Interviewer: What is the target, and where does the binder sit on it?

Designer: The target is a terminase small subunit from Actinomycetes. The binder, a nanobody, is modelled against a site made of helices. All structures and binding effects here are computed predictions, with no experimental measurement behind them.

Interviewer: The target sequence is: MALAWARAGKVLDERKGRPMTMPYADEDAPLIPMPELKLPALRQAVATVAPSRLPEFFEDLQKAFVRAGDEDSVVPIRMFYRQWGVVVEIERHPGTARRLHAAEQAVNSPDPAVREQAIRAAGEIVRAAHRKVAGGG

The starting nanobody is: EVQLLESGGGEVQPGGSLRLSCAASGFIIILYFMHWYRQAPGKQREWVSTIGMPGEISYAESVKGRFTISRDNAKNTLYLQMSSLRAEDTAVYYCARSGFYSGDGDVWGQGTLVTVKP

Predicted starting complex, target first:
Amino acid sequence: MALAWARAGKVLDERKGRPMTMPYADEDAPLIPMPELKLPALRQAVATVAPSRLPEFFEDLQKAFVRAGDEDSVVPIRMFYRQWGVVVEIERHPGTARRLHAAEQAVNSPDPAVREQAIRAAGEIVRAAHRKVAGGG
Amino acid sequence: EVQLLESGGGEVQPGGSLRLSCAASGFIIILYFMHWYRQAPGKQREWVSTIGMPGEISYAESVKGRFTISRDNAKNTLYLQMSSLRAEDTAVYYCARSGFYSGDGDVWGQGTLVTVKP
Repeated sequence: MALAWARAGKVLDERKGRPMTMPYADEDAPLIPMPELKLPALRQAVATVAPSRLPEFFEDLQKAFVRAGDEDSVVPIRMFYRQWGVVVEIERHPGTARRLHAAEQAVNSPDPAVREQAIRAAGEIVRAAHRKVAGGG
Repeated sequence: EVQLLESGGGEVQPGGSLRLSCAASGFIIILYFMHWYRQAPGKQREWVSTIGMPGEISYAESVKGRFTISRDNAKNTLYLQMSSLRAEDTAVYYCARSGFYSGDGDVWGQGTLVTVKP
């Protein structure tokens, strides 16, 4: 039985000069390596894997900068890097990103079991991404 | 529909305890920063506590050691355990959500009144 999931439903034969070596695409191969959690690398990563979120990214950067000045502390900037690092870690894995977005939609289900599953699935995804970013895993 | 619903407020004697709850619907709380704020009559709204997306926790100095923020991700519910309550803790307490980084809340609950009798 084919264990293929998701994006593997397309045929990859159009790649000239390279045989079809993957009957099932590795859906969760990362689109990019994990960037350093600093500018400009983090900004470029967001632009690559989640370009629609760039306005949010810059808004959050501005808030972090203002707060760092108000508090005379780099902590808000460090928190900003960590938070957007989690976004990039999730979004650079297309299969994981799709599962998270599906969980967000399923939280509106009238079925409590579906909602509970969605919340659990999202929690697992976020905890894994956080461990990767924090280096604790 | 995105909503936050607070409960658990009430009257309590000085030194007493209350647990506030904030049930979230229409979104998943672990994806957001979740906050407690409070507003005493005639005063500006005051930040109380935040729990971040990865579980990072912070408190206003006035409540450190007495209040504990937590969440139950399976129930999609935020909590504030309040202990050693004082008259100055009397306020309407609000649950709020914000984006990945802290800032002004973009979704707010209706609030729950906590009254600490003098």

Numbering runs sequentially along each chain, without an antibody scheme. What does I28T do in CDR1?

Designer: It is expected to hurt badly. Binder Ile28 rests on a nonpolar patch formed by target Ala103, Val107 and Ala122, and with threonine there the nanobody has no reliable placement. A shorter side chain carrying a hydroxyl probably covers that patch poorly. The starting design remains the running best.

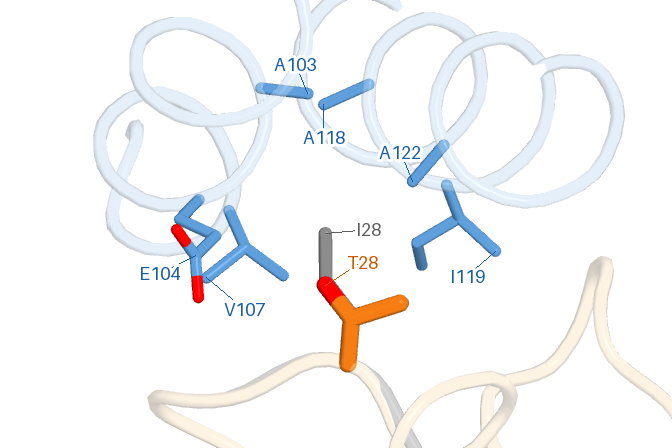
I28T, overlaid on the earlier pose near target Ala103, Val107 and Ala122, with the old side chain gray, the new one orange and target residues blue. Throughout, dashed lines are the polar contacts of just the one model drawn; the description keeps to bonds found in a majority of the models.

Interviewer: What about I30F/E56D, in CDR1 and CDR2?

Designer: The pair is expected to hurt. Phe30 keeps the isoleucine's contacts with target Gly123 and Val126 and adds Arg127, while Asp56 still touches target Met79 and forms a salt bridge with Arg82. But the binder shifts: its Ile28 trades target Ala103 for Ile119, and its Pro54 leaves target His130. Either edit could be responsible, and neither is kept.

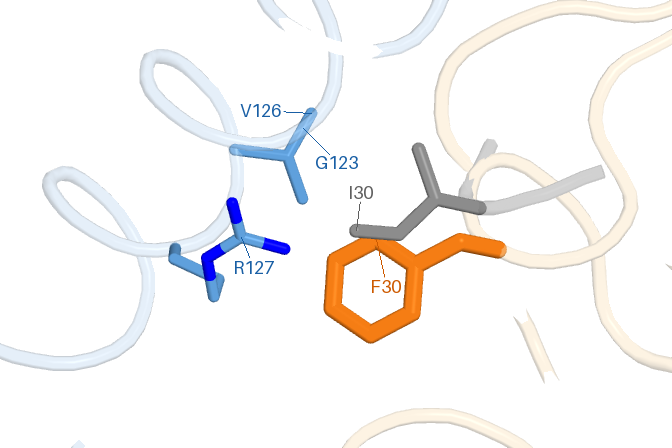
I30F beside target Gly123, Val126 and Arg127.

Interviewer: How does F33W fare in CDR1?

Designer: It is expected to help, and this mutant becomes the running best. Phe33 simply lies against target Gln83, whereas Trp33 hydrogen-bonds to it and reaches target Met79. Tryptophan offers a broader ring and an NH donor, which plausibly suits a spot where polar and nonpolar side chains meet.

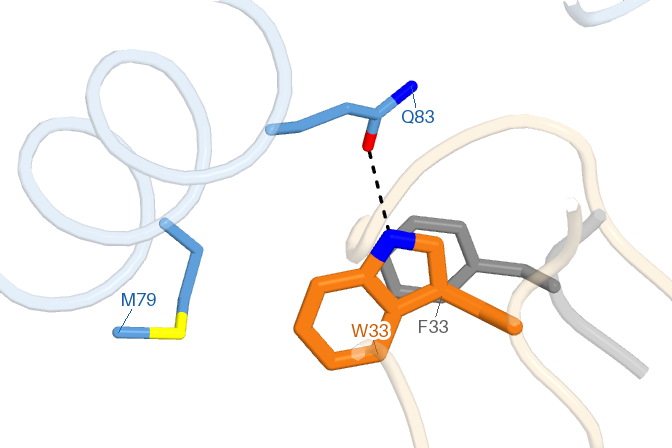
F33W with target Met79 and Gln83.

Interviewer: And Y32K, next door?

Designer: Little change is expected. Tyr32 touches target Leu3, while lysine finds no lasting partner, and the hydrogen bond from binder Trp33 to target Gln83 also disappears. Neither contact seems essential in this setting. The running best keeps its tyrosine.

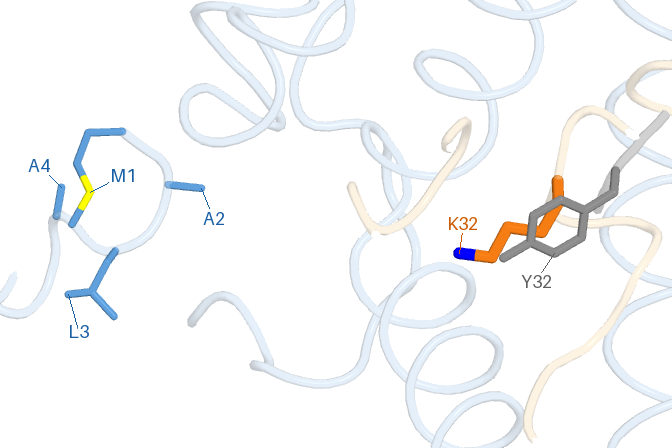
Y32K near target Met1, Ala2, Leu3 and Ala4.

Interviewer: What happens with I30N?

Designer: That is expected to hurt severely, so Ile30 stays. The isoleucine lies over target Gly123 and Val126, and the mutant cannot be placed with confidence. Glycine leaves a shallow hollow on a helix, and a polar amide there would probably shed water without gaining good hydrogen bonds in return.

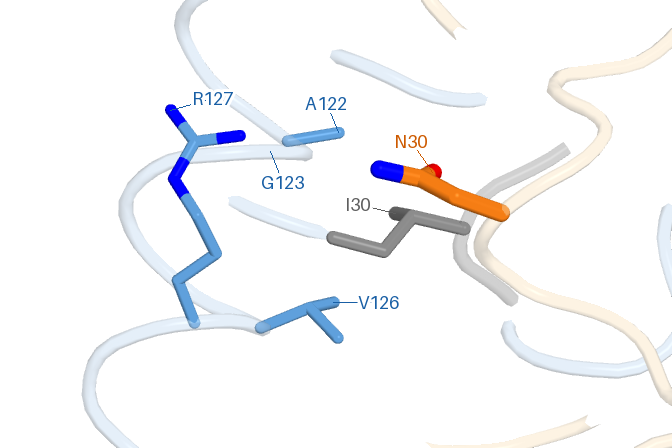
I30N near target Ala122, Gly123, Val126 and Arg127.

Interviewer: What about I28T/Y101F, which brings in CDR3?

Designer: This mutant is expected to hurt greatly and is dropped. In the running best, Ile28 covers its nonpolar patch and Tyr101 meets target Val75, Pro76 and Met79; the mutant has no dependable pose. I28T does similar damage alone, so this says little about Y101F.

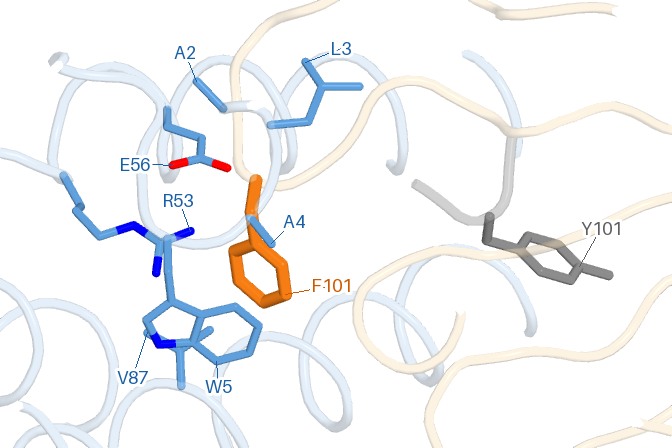
Y101F, overlaid on the earlier pose, with target residues including Leu3, Trp5, Arg53 and Glu56.

Interviewer: How about G26Y/Y32I/M53S/P54N, across CDR1 and CDR2?

Designer: Together they are expected to hurt a great deal, and none carries forward. Beforehand, Gly26 grazes target Val107 and Asn108, Tyr32 touches target Leu3, and Met53 lies against target Gln83, Val86 and His130. Binder Pro54 also meets that histidine, through packing and a backbone hydrogen bond. Afterward no trustworthy arrangement emerges, so the loss cannot be traced to one edit.

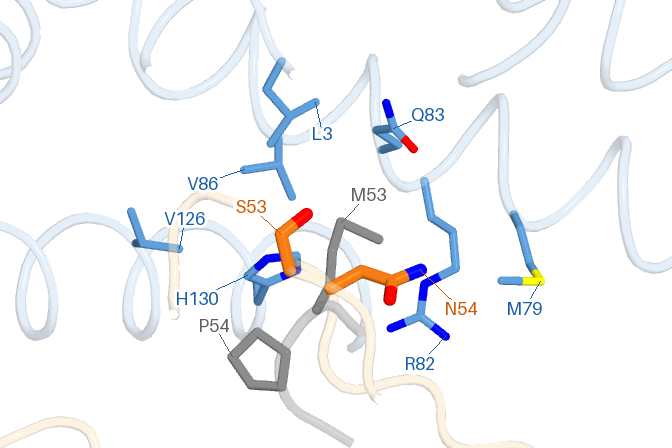
M53S/P54N with target residues including Gln83, Val86 and His130.

Interviewer: What does M53E/G99R do, in CDR2 and CDR3?

Designer: It is expected to help, and both edits join the running best. Glu53 gives up the methionine's contacts with target Gln83 and Val86, stays on His130 and forms a salt bridge with Arg127, which binder Ile30 now touches too. Arg99 keeps the glycine's backbone hydrogen bond to target Gln83 and adds salt bridges to target Glu56, Glu59 and Asp60, though the like charge of Lys63 is close. Charge complementarity is the likely benefit, but the edits' shares cannot be separated.

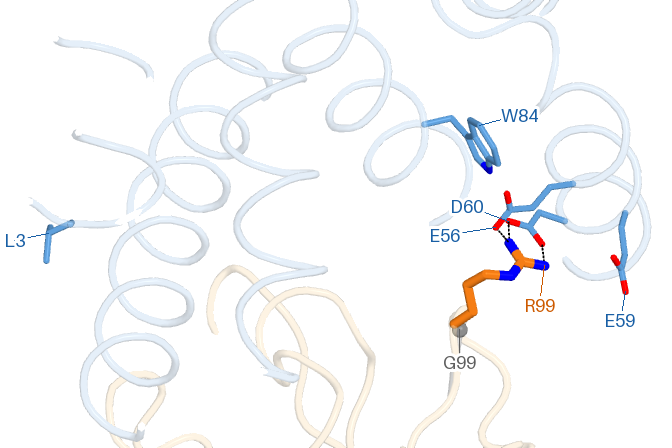
G99R with target residues including Glu56, Glu59 and Asp60.

Interviewer: And Y101F by itself?

Designer: It is expected to make no real difference and is not adopted. The ring stays on target Pro76 and Met79, exchanging Val75 for Arg67. That suggests the tyrosine's hydroxyl contributes little.

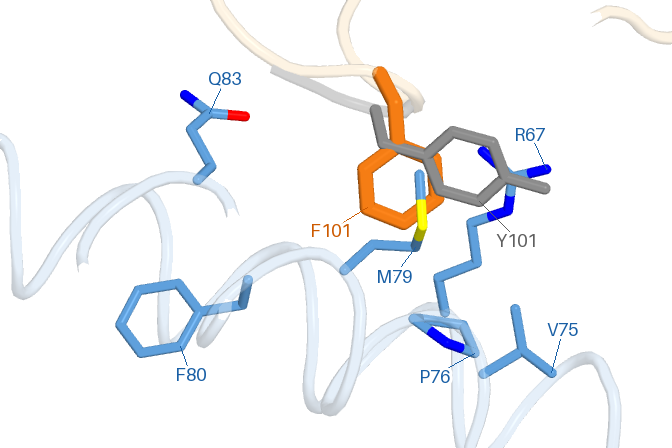
Y101F near target Arg67, Val75, Pro76 and Met79.

Interviewer: What comes of G26W in CDR1?

Designer: This edit is expected to hurt, so Gly26 remains. Where glycine only brushes target Val107 and Asn108, tryptophan settles against Asn108, but over in CDR3, binder Phe100 loses touch with target Lys63. The added bulk may disturb how the loops sit.

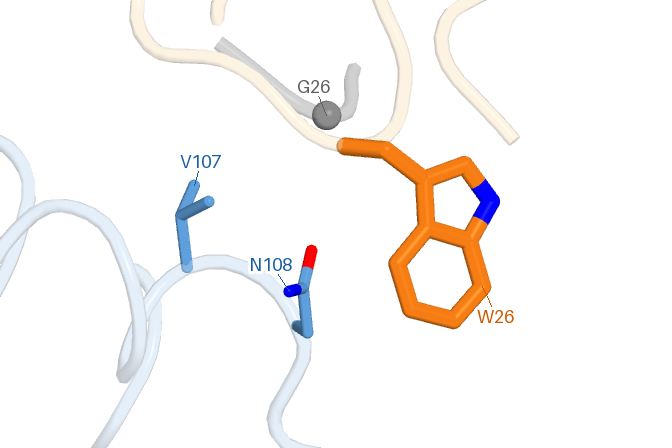
G26W beside target Val107 and Asn108.

Interviewer: What about I28W/E53Y/E56W/Y101M?

Designer: The set is expected to hurt heavily and is discarded. Trp28 hydrogen-bonds to the backbone of target Ala103 and reaches Arg115 and Ala118, but leaves Ala122. Tyr53 and Trp56 still touch the target, yet lose the salt bridges to its Arg127 and Arg82. Met101 holds target Pro76 and Met79 without Val75. Binder Ile30 also slips off target Val126 and Arg127, and binder Trp33 loses its hydrogen bond. Crowding and lost charge pairing may both contribute.

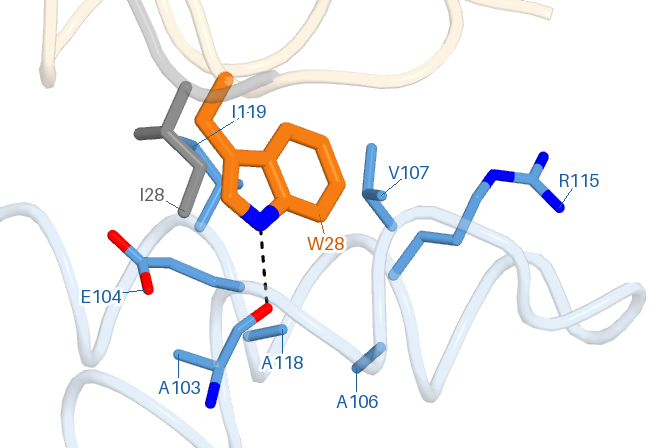
I28W with target residues including Ala103, Val107, Arg115 and Ile119.

Interviewer: How does S102T fare in CDR3?

Designer: The expected effect is neutral. Both residues lie against target Arg67 and make a backbone hydrogen bond to it, so the extra methyl group appears to add nothing. Ser102 stays.

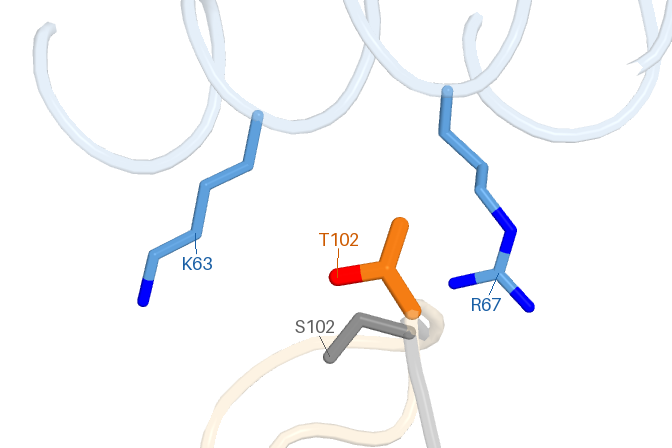
S102T near target Lys63 and Arg67.

Interviewer: And E53P/Y101N?

Designer: That pair is expected to hurt sharply, leaving the running best unchanged. Pro53 loses the salt bridge to target Arg127 and only skims Val126 and His130. Asn101 makes a backbone hydrogen bond to target Arg67 but abandons Val75, Pro76 and Met79. The binder shifts, and its Ile30 leaves target Arg127. Losing the charge, losing the aromatic ring or constraining the loop with proline could each matter.

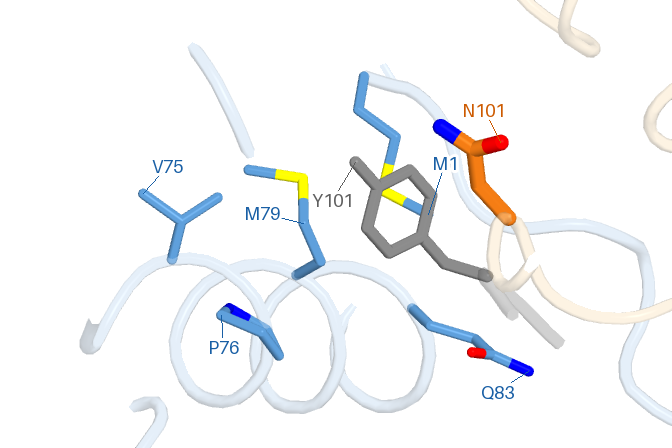
Y101N with target residues including Val75, Pro76 and Met79.

Interviewer: What does I30W do?

Designer: It is expected to hurt badly and is not kept. Isoleucine spans target Gly123, Val126 and Arg127, while tryptophan retains only Gly123. Binder Ile28 also comes away from target Ala103 and Ala122. The large ring probably props CDR1 off the surface, so being hydrophobic is not enough here.

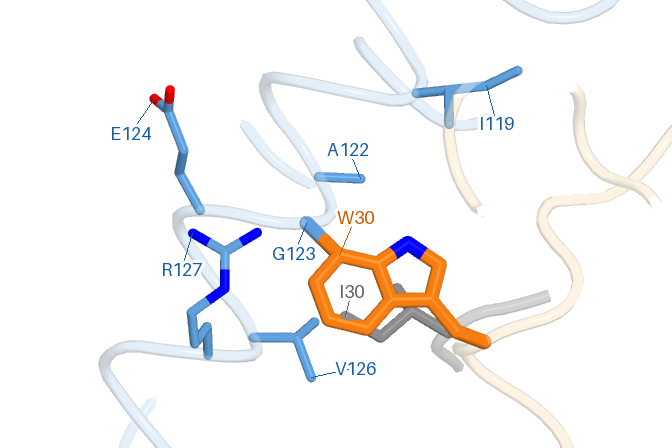
I30W near target Ala122, Gly123, Val126 and Arg127.

Interviewer: How about E53W/E56K in CDR2?

Designer: These edits are expected to hurt severely, and both are dropped. Trp53 spreads over target Met79, Arg82, Gln83, Val86 and His130 but cannot form the salt bridge to Arg127. Lys56 keeps target Met79 and loses Arg82, whose charge it now shares. Binder Ile30 and Tyr101 also lose target Arg127 and Val75, respectively. Wider packing apparently fails to make up for the missing acids.

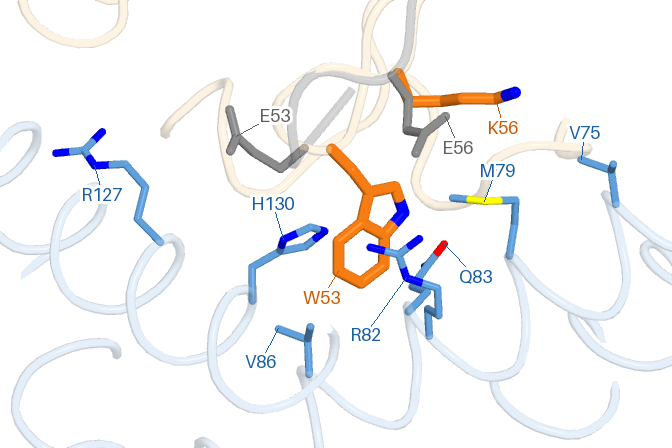
E53W/E56K with target residues including Met79, Arg82, Arg127 and His130.

Interviewer: What happens with E56D/Y101F/G103D/D104N, in CDR2 and CDR3?

Designer: The combination is expected to help and becomes the running best. Where Gly103 has no stable partner, Asp103 forms a salt bridge with target Lys63. Asp56 keeps the bridge to target Arg82 but leaves Met79, and Phe101 holds target Pro76 and Met79 but leaves Val75. Binder position 104 makes no lasting contact either way, and binder Arg99 loses its bridge to target Glu59. The new pairing with Lys63 is a plausible explanation, though no mutant isolates it.

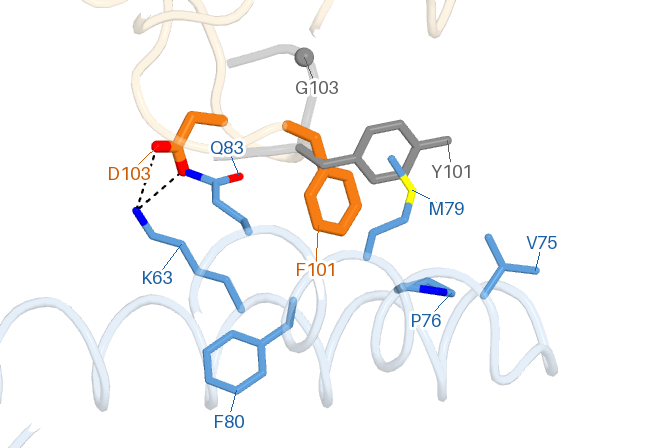
Y101F/G103D with target residues including Lys63, Pro76 and Met79.

Interviewer: Where does that leave the design?

Designer: That mutant is the overall best, predicted to be far better than the start, with a confidently modelled interface. It carries F33W/M53E/E56D/G99R/Y101F/G103D/D104N.

Its sequence is: EVQLLESGGGEVQPGGSLRLSCAASGFIIILYWMHWYRQAPGKQREWVSTIGEPGDISYAESVKGRFTISRDNAKNTLYLQMSSLRAEDTAVYYCARSRFFSDNGDVWGQGTLVTVKP

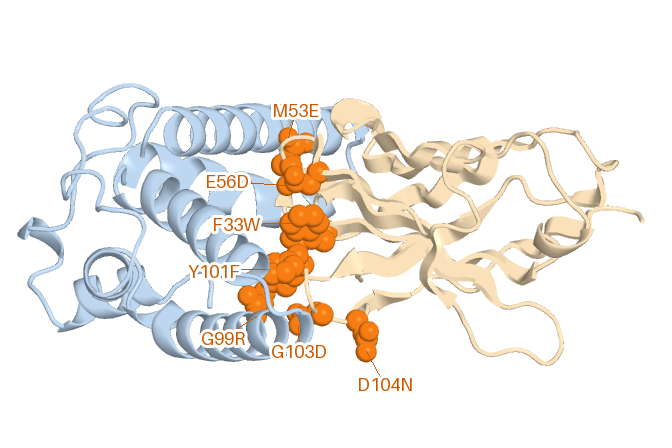
The whole final complex, with the target pale blue, the binder pale orange and side chains that differ from the start as orange spheres.

Interviewer: What does this target want from a binder?

Designer: The predictions favor medium-sized hydrophobic side chains in CDR1: Ile28 on target Ala103, Val107, Ile119 and Ala122, and Ile30 on target Gly123 and Val126. They favor tryptophan at binder position 33, by target Met79 and Gln83, and accept tyrosine or phenylalanine at binder position 101. Binder Leu31, Asn76 and Phe100 also sit in the interface, though no edit tests them.

Around that packing, they favor matched charges: binder Arg99 by target Glu56 and Asp60, an acid at binder position 56 by target Arg82, and binder Asp103 by target Lys63. Binder Glu53 first pairs with target Arg127, although in the final model it rests on target His130 and makes a backbone hydrogen bond to Arg82. These preferences come from combined edits, so each is less certain individually.

The predictions argue against polar or bulky aromatic replacements at binder positions 28 and 30, tryptophan at 26, and combinations that strip the acids from CDR2. A larger side chain can gain contacts of its own while the rest of the modelled interface loosens.